# Single changes in a nanobody against a ketosteroid isomerase-like protein

The target, a ketosteroid isomerase-like protein from Pseudomonadota: MTTLTMDVLNKIIDAFNAHDVDTLVDSFAEDGEFLLAAGPDIWGTRLKGKAAIREALTKRFATTPDIQWTEGKNWIIGDKALSEWRVTATQPNGDKLDLRGCDLWEFRGDKIVKKDTYYKQIVK

The starting nanobody (VHH): QVQLVESGGGLVQAGGSLRLSCAASGFTLGDYAAAWFRRAPGKEREFVAAIGRSGSLTYYADSVKGRFTISRDHAKNTVSLQMNSLRPEDTAVYYCAALSRFSKKYAEPERYDYWGQGTRVTVSA

Modelled complex:
């Protein structure tokens, strides 16, 4: 029986930092959802299923090739997890992304059913 | 004091096997991604294999895929490289390295924070 463990979560996080789209897409359930931090709705942008997730991740890593998540801390409670981290990137216009954020995760076994991403808002 | 120490190198005939080990002291290697690099005489260091913190995320140079296996043992604080079907072109000094933030540039030696001193592998024809 495969269950959610810190090794499962660490594999996924390492794959994000390696920009390994194939491993990331395989980590989602067929009906998995990825909720991006930004978008037109109260939940941001909702990506449903592996095809949408692959397209979005491929584009993200092409447009922000230095994006990285560091200073991570993770917790697991049953089939749910919380990750907090610092994300850094150079955006296409040259601006720097550097903020703290978190993911709320829901799993079915070792597959992601929902990855819900939140960013701190920097206000000047 | 942070230190990586490789072991398991030696002389082996082509087609043979060796297992390299990399032990860490002064820090928990399990918090790091790790990699093996090698340097043949007269050549630059080249990427061999990398492993994420989880042990199940691995990457290999094309020249070693199917022959080499990187693994880690959190309880022993080690990373290992099982080298099978060795060829004379595998002759090199093999280096263990650790990287605190895994990245897509895991094959670039400049990205690694800690390095061992190397262990020599010689594969005779």

Residues are numbered sequentially along each chain, not by an antibody scheme. The site centres on a target helix carrying Asp7, Asn10, Lys11, Asp14, Ala15, Asn17 and Ala18. It continues into a loop at His19 and Asp20, and beside it lie another loop residue, Asp66, and a strand bearing Gln68 and Trp69.

The starting binder meets this largely polar surface with Arg53, Ser54, Leu57 and Tyr59 from CDR2, and Arg101, Phe102 and Lys104 from CDR3. Each trial makes one change to the template, meaning the best design so far. All structures, and the effects of all changes, come from computational prediction rather than measurement.

## Trial 1: Ser56 to Ala

With Ser56 changed to Ala in CDR2, predicted binding is essentially unchanged. The serine only grazes target Lys11, whereas the alanine rests against it, apparently too small a difference to matter here. The template keeps its serine.

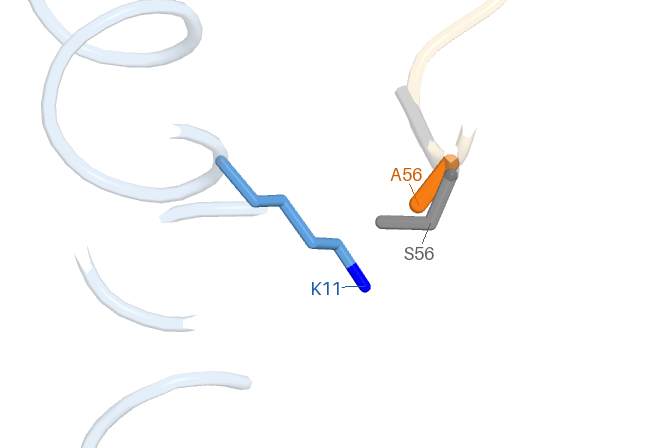
Ser56 to Ala beside target Lys11, with the old side chain in gray, the new one in orange and the target in blue. Dashes in these pictures mark polar contacts in a single prediction; only those that persist from model to model count as bonds in the text.

## Trial 2: Leu57 to Gly

Changing Leu57 to Gly in CDR2 brings a large predicted loss. The leucine lies across target Asp14, Ala15 and Thr23, and without it the binder cannot be placed reliably. Glycine removes the whole side chain and loosens the backbone, either of which could be responsible.

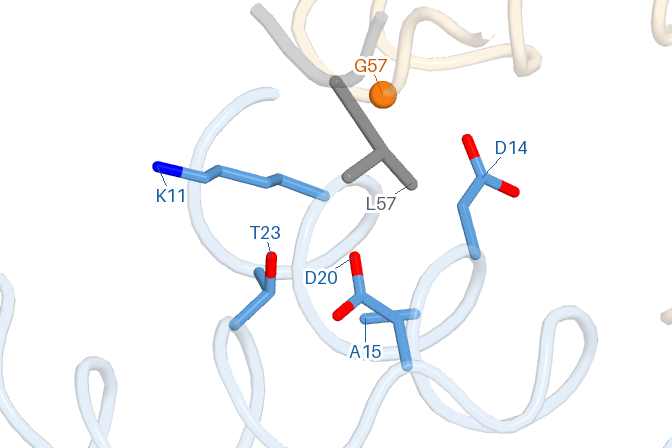
Leu57 to Gly, with target Asp14, Ala15 and Thr23.

## Trial 3: Leu57 to Val

Leu57 to Val comes out far behind in the prediction, with no dependable binding mode. Valine is hydrophobic too, but it is shorter and branches next to the backbone, so it probably cannot reach over target Ala15 and Thr23 as leucine does.

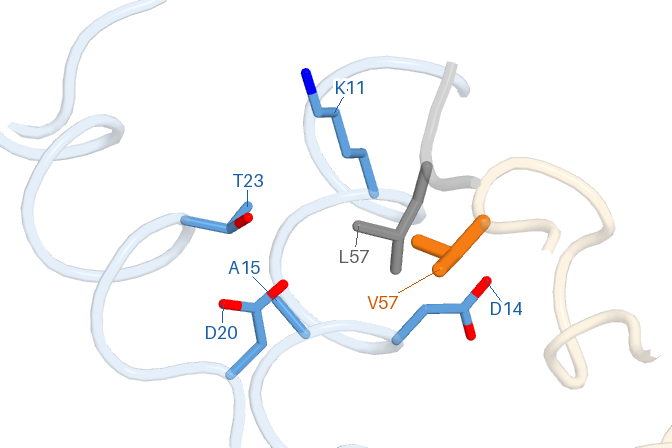
Leu57 to Val, shown with target Asp14, Ala15 and Thr23.

## Trial 4: Tyr59 to Phe

Tyr59 to Phe, also in CDR2, is predicted to weaken binding greatly. The tyrosine sits against target Ala18 and Asp20 and hydrogen-bonds to the latter, while the variant's position is uncertain. Only the hydroxyl has been removed, which suggests that the bond to Asp20 is an important anchor.

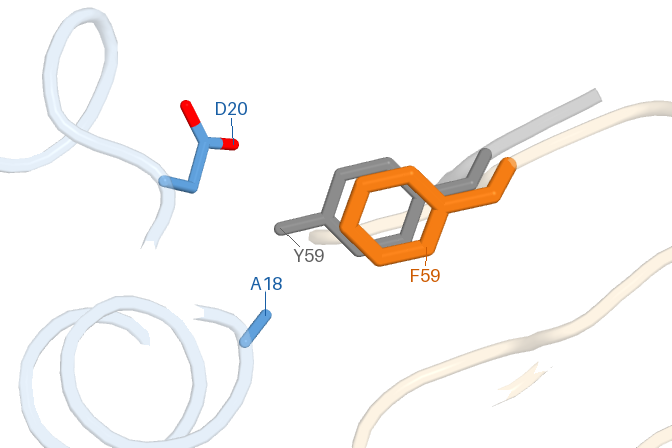
Tyr59 to Phe, with target Ala18 and Asp20.

## Trial 5: Leu57 to Asn

The predicted effect of Leu57 to Asn is negative, though milder than that of glycine or valine. There is again no trustworthy pose to inspect. Asparagine roughly shares leucine's shape, which may soften the loss, but its polar amide seems a poor partner for the methyl groups of target Ala15 and Thr23.

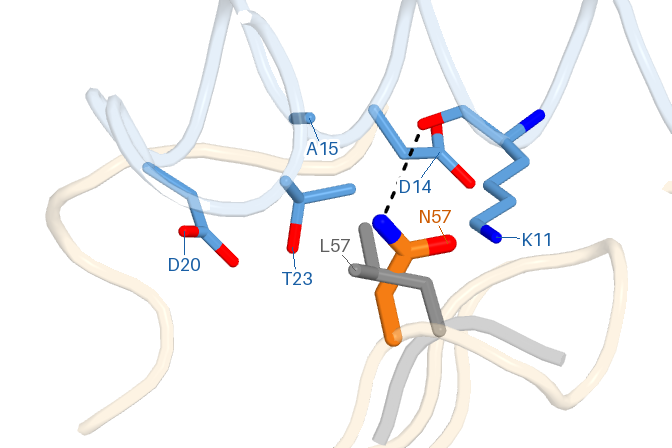
Leu57 to Asn near target Asp14, Ala15 and Thr23.

## Trial 6: Gly52 to Arg

When Gly52 in CDR2 changes to Arg, predicted binding is sharply reduced. The glycine makes only glancing contact with target Asp14. An arginine might in principle pair with that carboxylate, but no convincing complex emerges, perhaps because so long and charged a side chain is hard to accommodate beside binder Arg53.

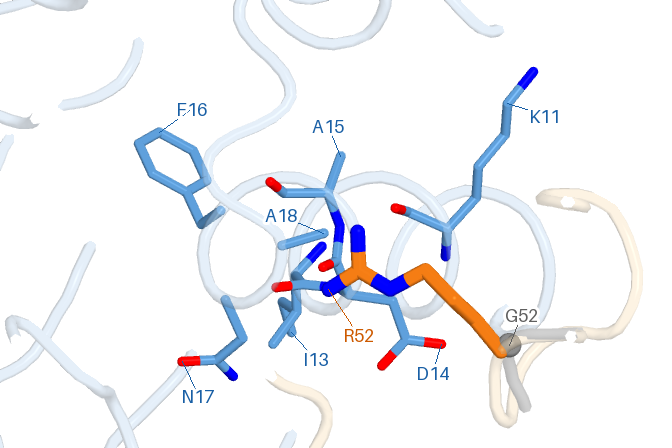
Gly52 to Arg, with the variant overlaid on the template's pose near target Asp14, Asn17 and Ala18.

## Trial 7: Phe102 to Pro

Phe102 to Pro in CDR3 gives a predicted gain and becomes the template. The phenylalanine lies against target Asp14 and Ala18, whereas the proline meets Asn17 and Ala18, and the binder shifts on the site.

Binder Arg53 gives up its salt bridge and backbone hydrogen bond to target Asp14 and bonds to target Gln68 instead. Binder Ser54 takes over Asp14 through both backbone and side chain, while binder Arg101 leaves target Thr70. The benefit may come from the compact proline permitting this rearranged network.

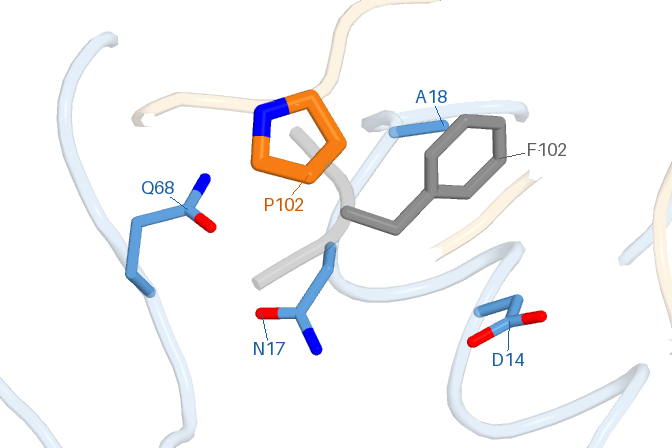
Phe102 to Pro, with target Asp14, Asn17, Ala18 and Gln68.

## Trial 8: Arg53 to Thr

Changing Arg53 to Thr produces a large predicted loss. In the new template, the arginine hydrogen-bonds to target Gln68 and the backbone of Trp69. Threonine is presumably too short to reach that strand, and the variant finds no well-defined placement.

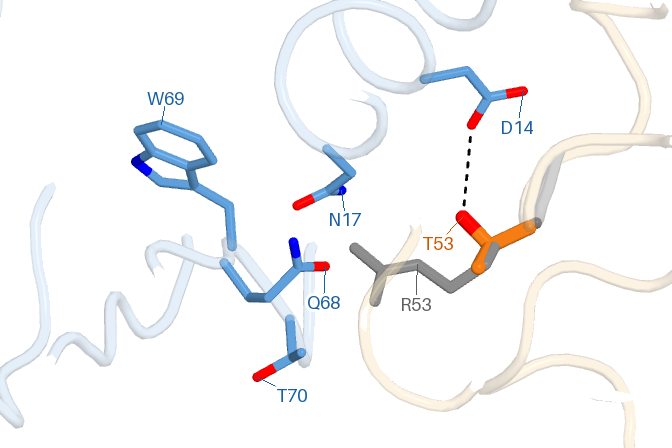
Arg53 to Thr, with target Asp14, Gln68 and Trp69.

## Trial 9: Pro102 to Leu

Pro102 to Leu comes out behind in the prediction. Leucine trades proline's contact with target Asn17 for Asp14, keeps Ala18, and moves the binder. Much of the earlier network returns: binder Arg53 leaves target Gln68 for Asp14, and binder Ser54 loses both bonds to that aspartate. Although binder Tyr59 regains target Ala18, the arrangement seen with proline appears preferable.

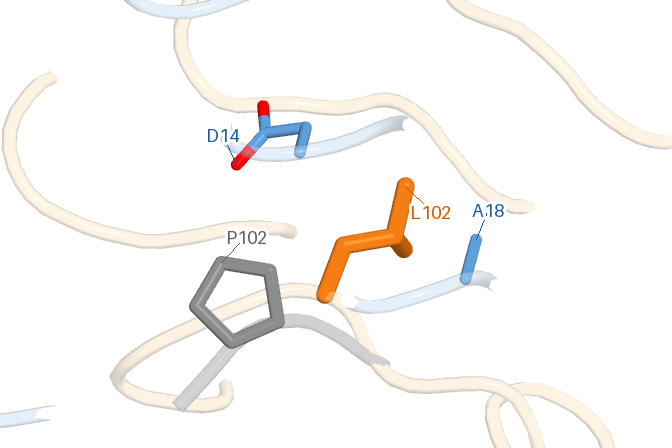
Pro102 to Leu, with the old binder overlaid on the new pose beside target Asp14 and Ala18.

## Trial 10: Arg53 to Lys

Arg53 to Lys is predicted to weaken binding. Lysine retains the positive charge and the hydrogen bond to target Gln68, but not the bond to the Trp69 backbone. Its reach may be why it fares better than threonine, though a single amine seems only a partial substitute for the broad guanidinium group.

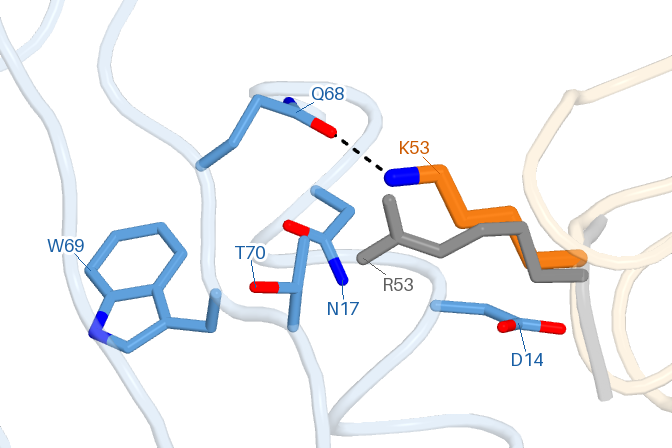
Arg53 to Lys near target Gln68, Trp69 and Thr70.

## Trial 11: Ser56 to Ala

Ser56 to Ala, now made alongside Pro102, improves predicted binding and is carried forward. Both residues pack against target Asn10 and Lys11, but alanine lacks serine's hydrogen bond to target Asp7, and binder Lys104 loses a salt bridge with target Asp22. These contacts do not explain the gain. The contrast with trial 1 does show that a change's effect depends on its template.

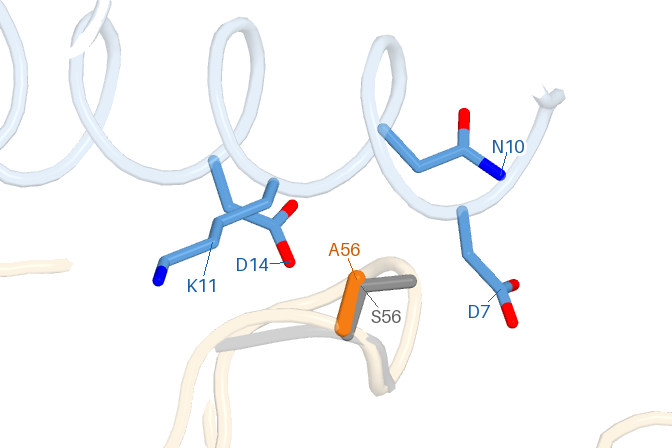
Ser56 to Ala, with target Asp7, Asn10 and Lys11.

## Trial 12: Arg53 to Val

For Arg53 to Val, the predicted effect is strongly negative. Valine makes neither of arginine's bonds to target Gln68 and Trp69 and merely brushes Asp14. The binder repositions, its Pro102 sliding from target Asn17 and Ala18 to His19 and Asp66, and its Arg101 leaving target Gln68. A new backbone bond from binder Ala56 to target Asp14 apparently cannot make up for the lost hold on the strand.

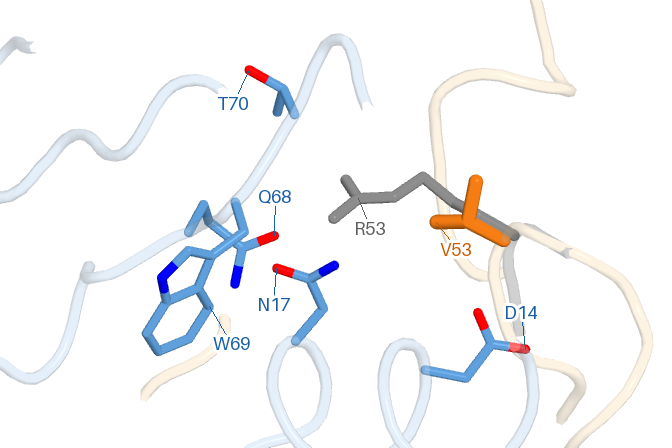
Arg53 to Val, shown with target Asp14, Gln68 and Trp69.

## Trial 13: Pro102 to Ala

Predicted binding is reduced by Pro102 to Ala. Alanine keeps the contacts with target Asn17 and Ala18 and adds packing and a backbone hydrogen bond to His19. Binder Ala56 gains a backbone bond to target Asp14, while binder Arg101 loses target Gln68. The contacts give no clear reason for the loss; proline's restraint on the loop may be what is missing.

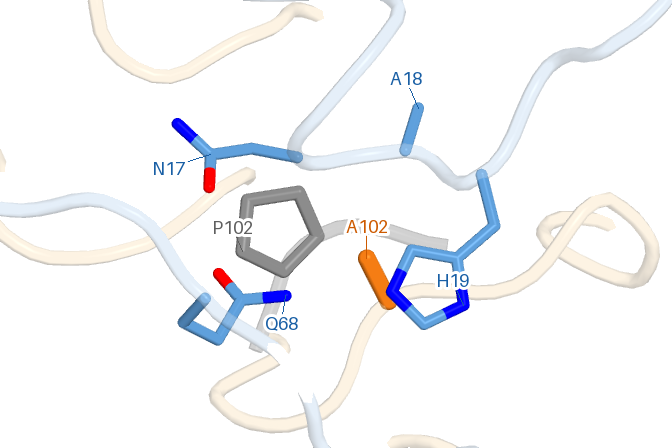
Pro102 to Ala, with target Asn17, Ala18 and His19.

## Trial 14: Leu57 to Tyr

Leu57 to Tyr falls far behind the template in the prediction. Here the leucine fits against target Lys11, Asp14 and Ala15, with its backbone bonded to Asp14. The variant cannot be positioned with confidence, and the aromatic ring may simply be too bulky for this spot.

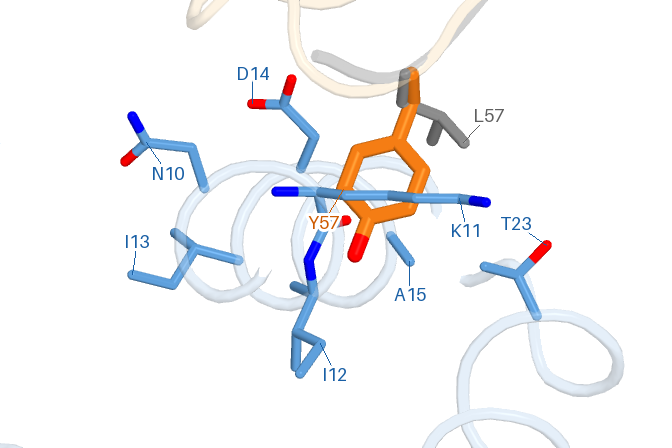
Leu57 to Tyr, with the variant overlaid on the template's pose near target Lys11, Asp14 and Ala15.

## Trial 15: Gly52 to Met

Gly52 to Met is predicted to strengthen binding and joins the template. Where glycine hardly reaches target Asp14, methionine packs against both Asp14 and Ala18, which seems to outweigh binder Arg53 losing its bond to the target Trp69 backbone.

Binder Phe102 once covered those same two residues, so methionine may fill space left by its ring. Arginine was tried with Phe102 still present, so its result could reflect crowding as well as charge.

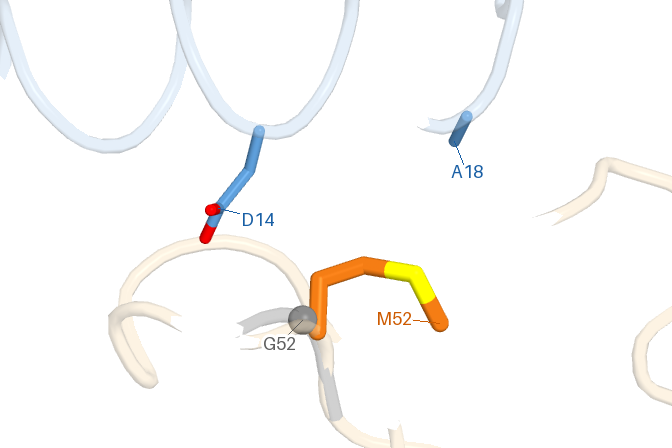
Gly52 to Met, with target Asp14 and Ala18.

## Trial 16: Pro102 to Phe

Pro102 to Phe, restoring the starting residue, causes a large predicted loss. Proline now touches target Asn17 and Gln68, whereas phenylalanine meets only Ala18. Binder Arg53 swaps its bond to target Gln68 for one to the Trp69 backbone, and binder Lys104 loses its main-chain bond with target Ala18. The ring may be competing for room with binder Met52.

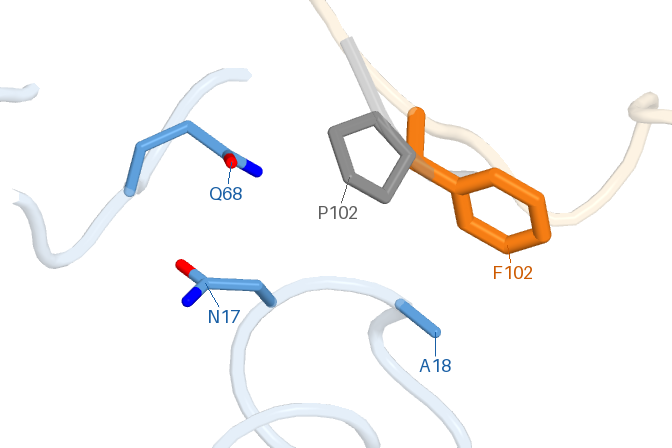
Pro102 to Phe near target Asn17, Ala18 and Gln68.

## Trial 17: Arg101 to Tyr

Arg101 to Tyr in CDR3 comes out behind in the prediction. Both side chains lie against target Asp66 and Gln68, so the contacts alone do not separate them. Losing a positive charge beside the aspartate is a plausible cause.

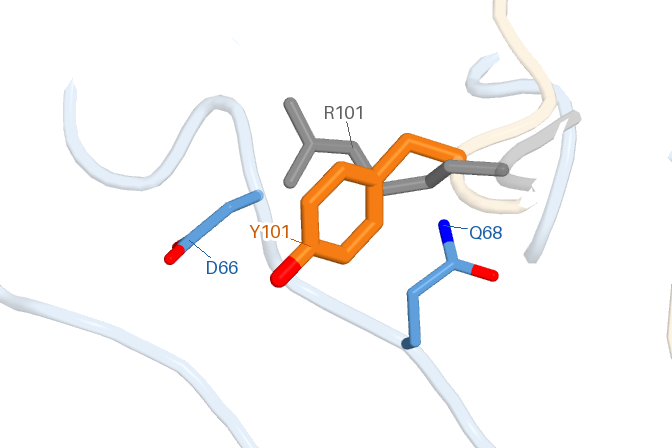
Arg101 to Tyr, with target Asp66 and Gln68.

## What the target wants from a binder

The best design is the variant from trial 15, which combines Gly52 to Met, Ser56 to Ala and Phe102 to Pro. It comes out far ahead of the start in the prediction, with a confidently modelled interface.

Its sequence: QVQLVESGGGLVQAGGSLRLSCAASGFTLGDYAAAWFRRAPGKEREFVAAIMRSGALTYYADSVKGRFTISRDHAKNTVSLQMNSLRPEDTAVYYCAALSRPSKKYAEPERYDYWGQGTRVTVSA

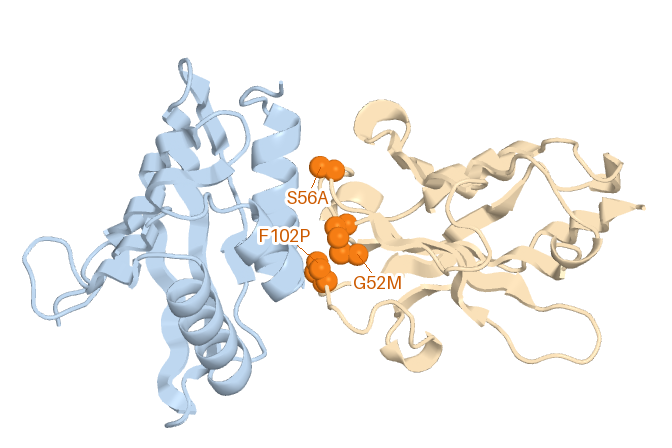
The whole final complex, with the target in pale blue, the binder in pale orange and the side chains that differ from the start as orange spheres.

The predictions favor a CDR2 that lays nonpolar side chains along the target helix while supplying hydrogen bonds to its Asp14. Binder Met52, Ala56 and Leu57 provide the packing, and Ser54 and the Leu57 backbone provide the bonds. On either side, the binder does best with a long donor at position 53, preferably arginine, to reach target Gln68, and a tyrosine at 59 to bond with target Asp20.

In CDR3, the predictions favor a compact, rigid proline at 102 against target Asn17 and Gln68, and arginine over tyrosine at 101 beside target Asp66. Binder Lys104 adds a main-chain bond to target Ala18, although its side chain, like that of binder Ser54, is never varied.

The changes to avoid in the binder are shortening Arg53, removing the hydroxyl of Tyr59, making Leu57 smaller, polar or aromatic, and replacing Pro102 with something bulkier or more flexible. Arginine at 52 is also disfavored, at least in the starting design. The predicted gains from Met52 and Ala56 are seen only with Pro102 in place, so they may not transfer to another pose.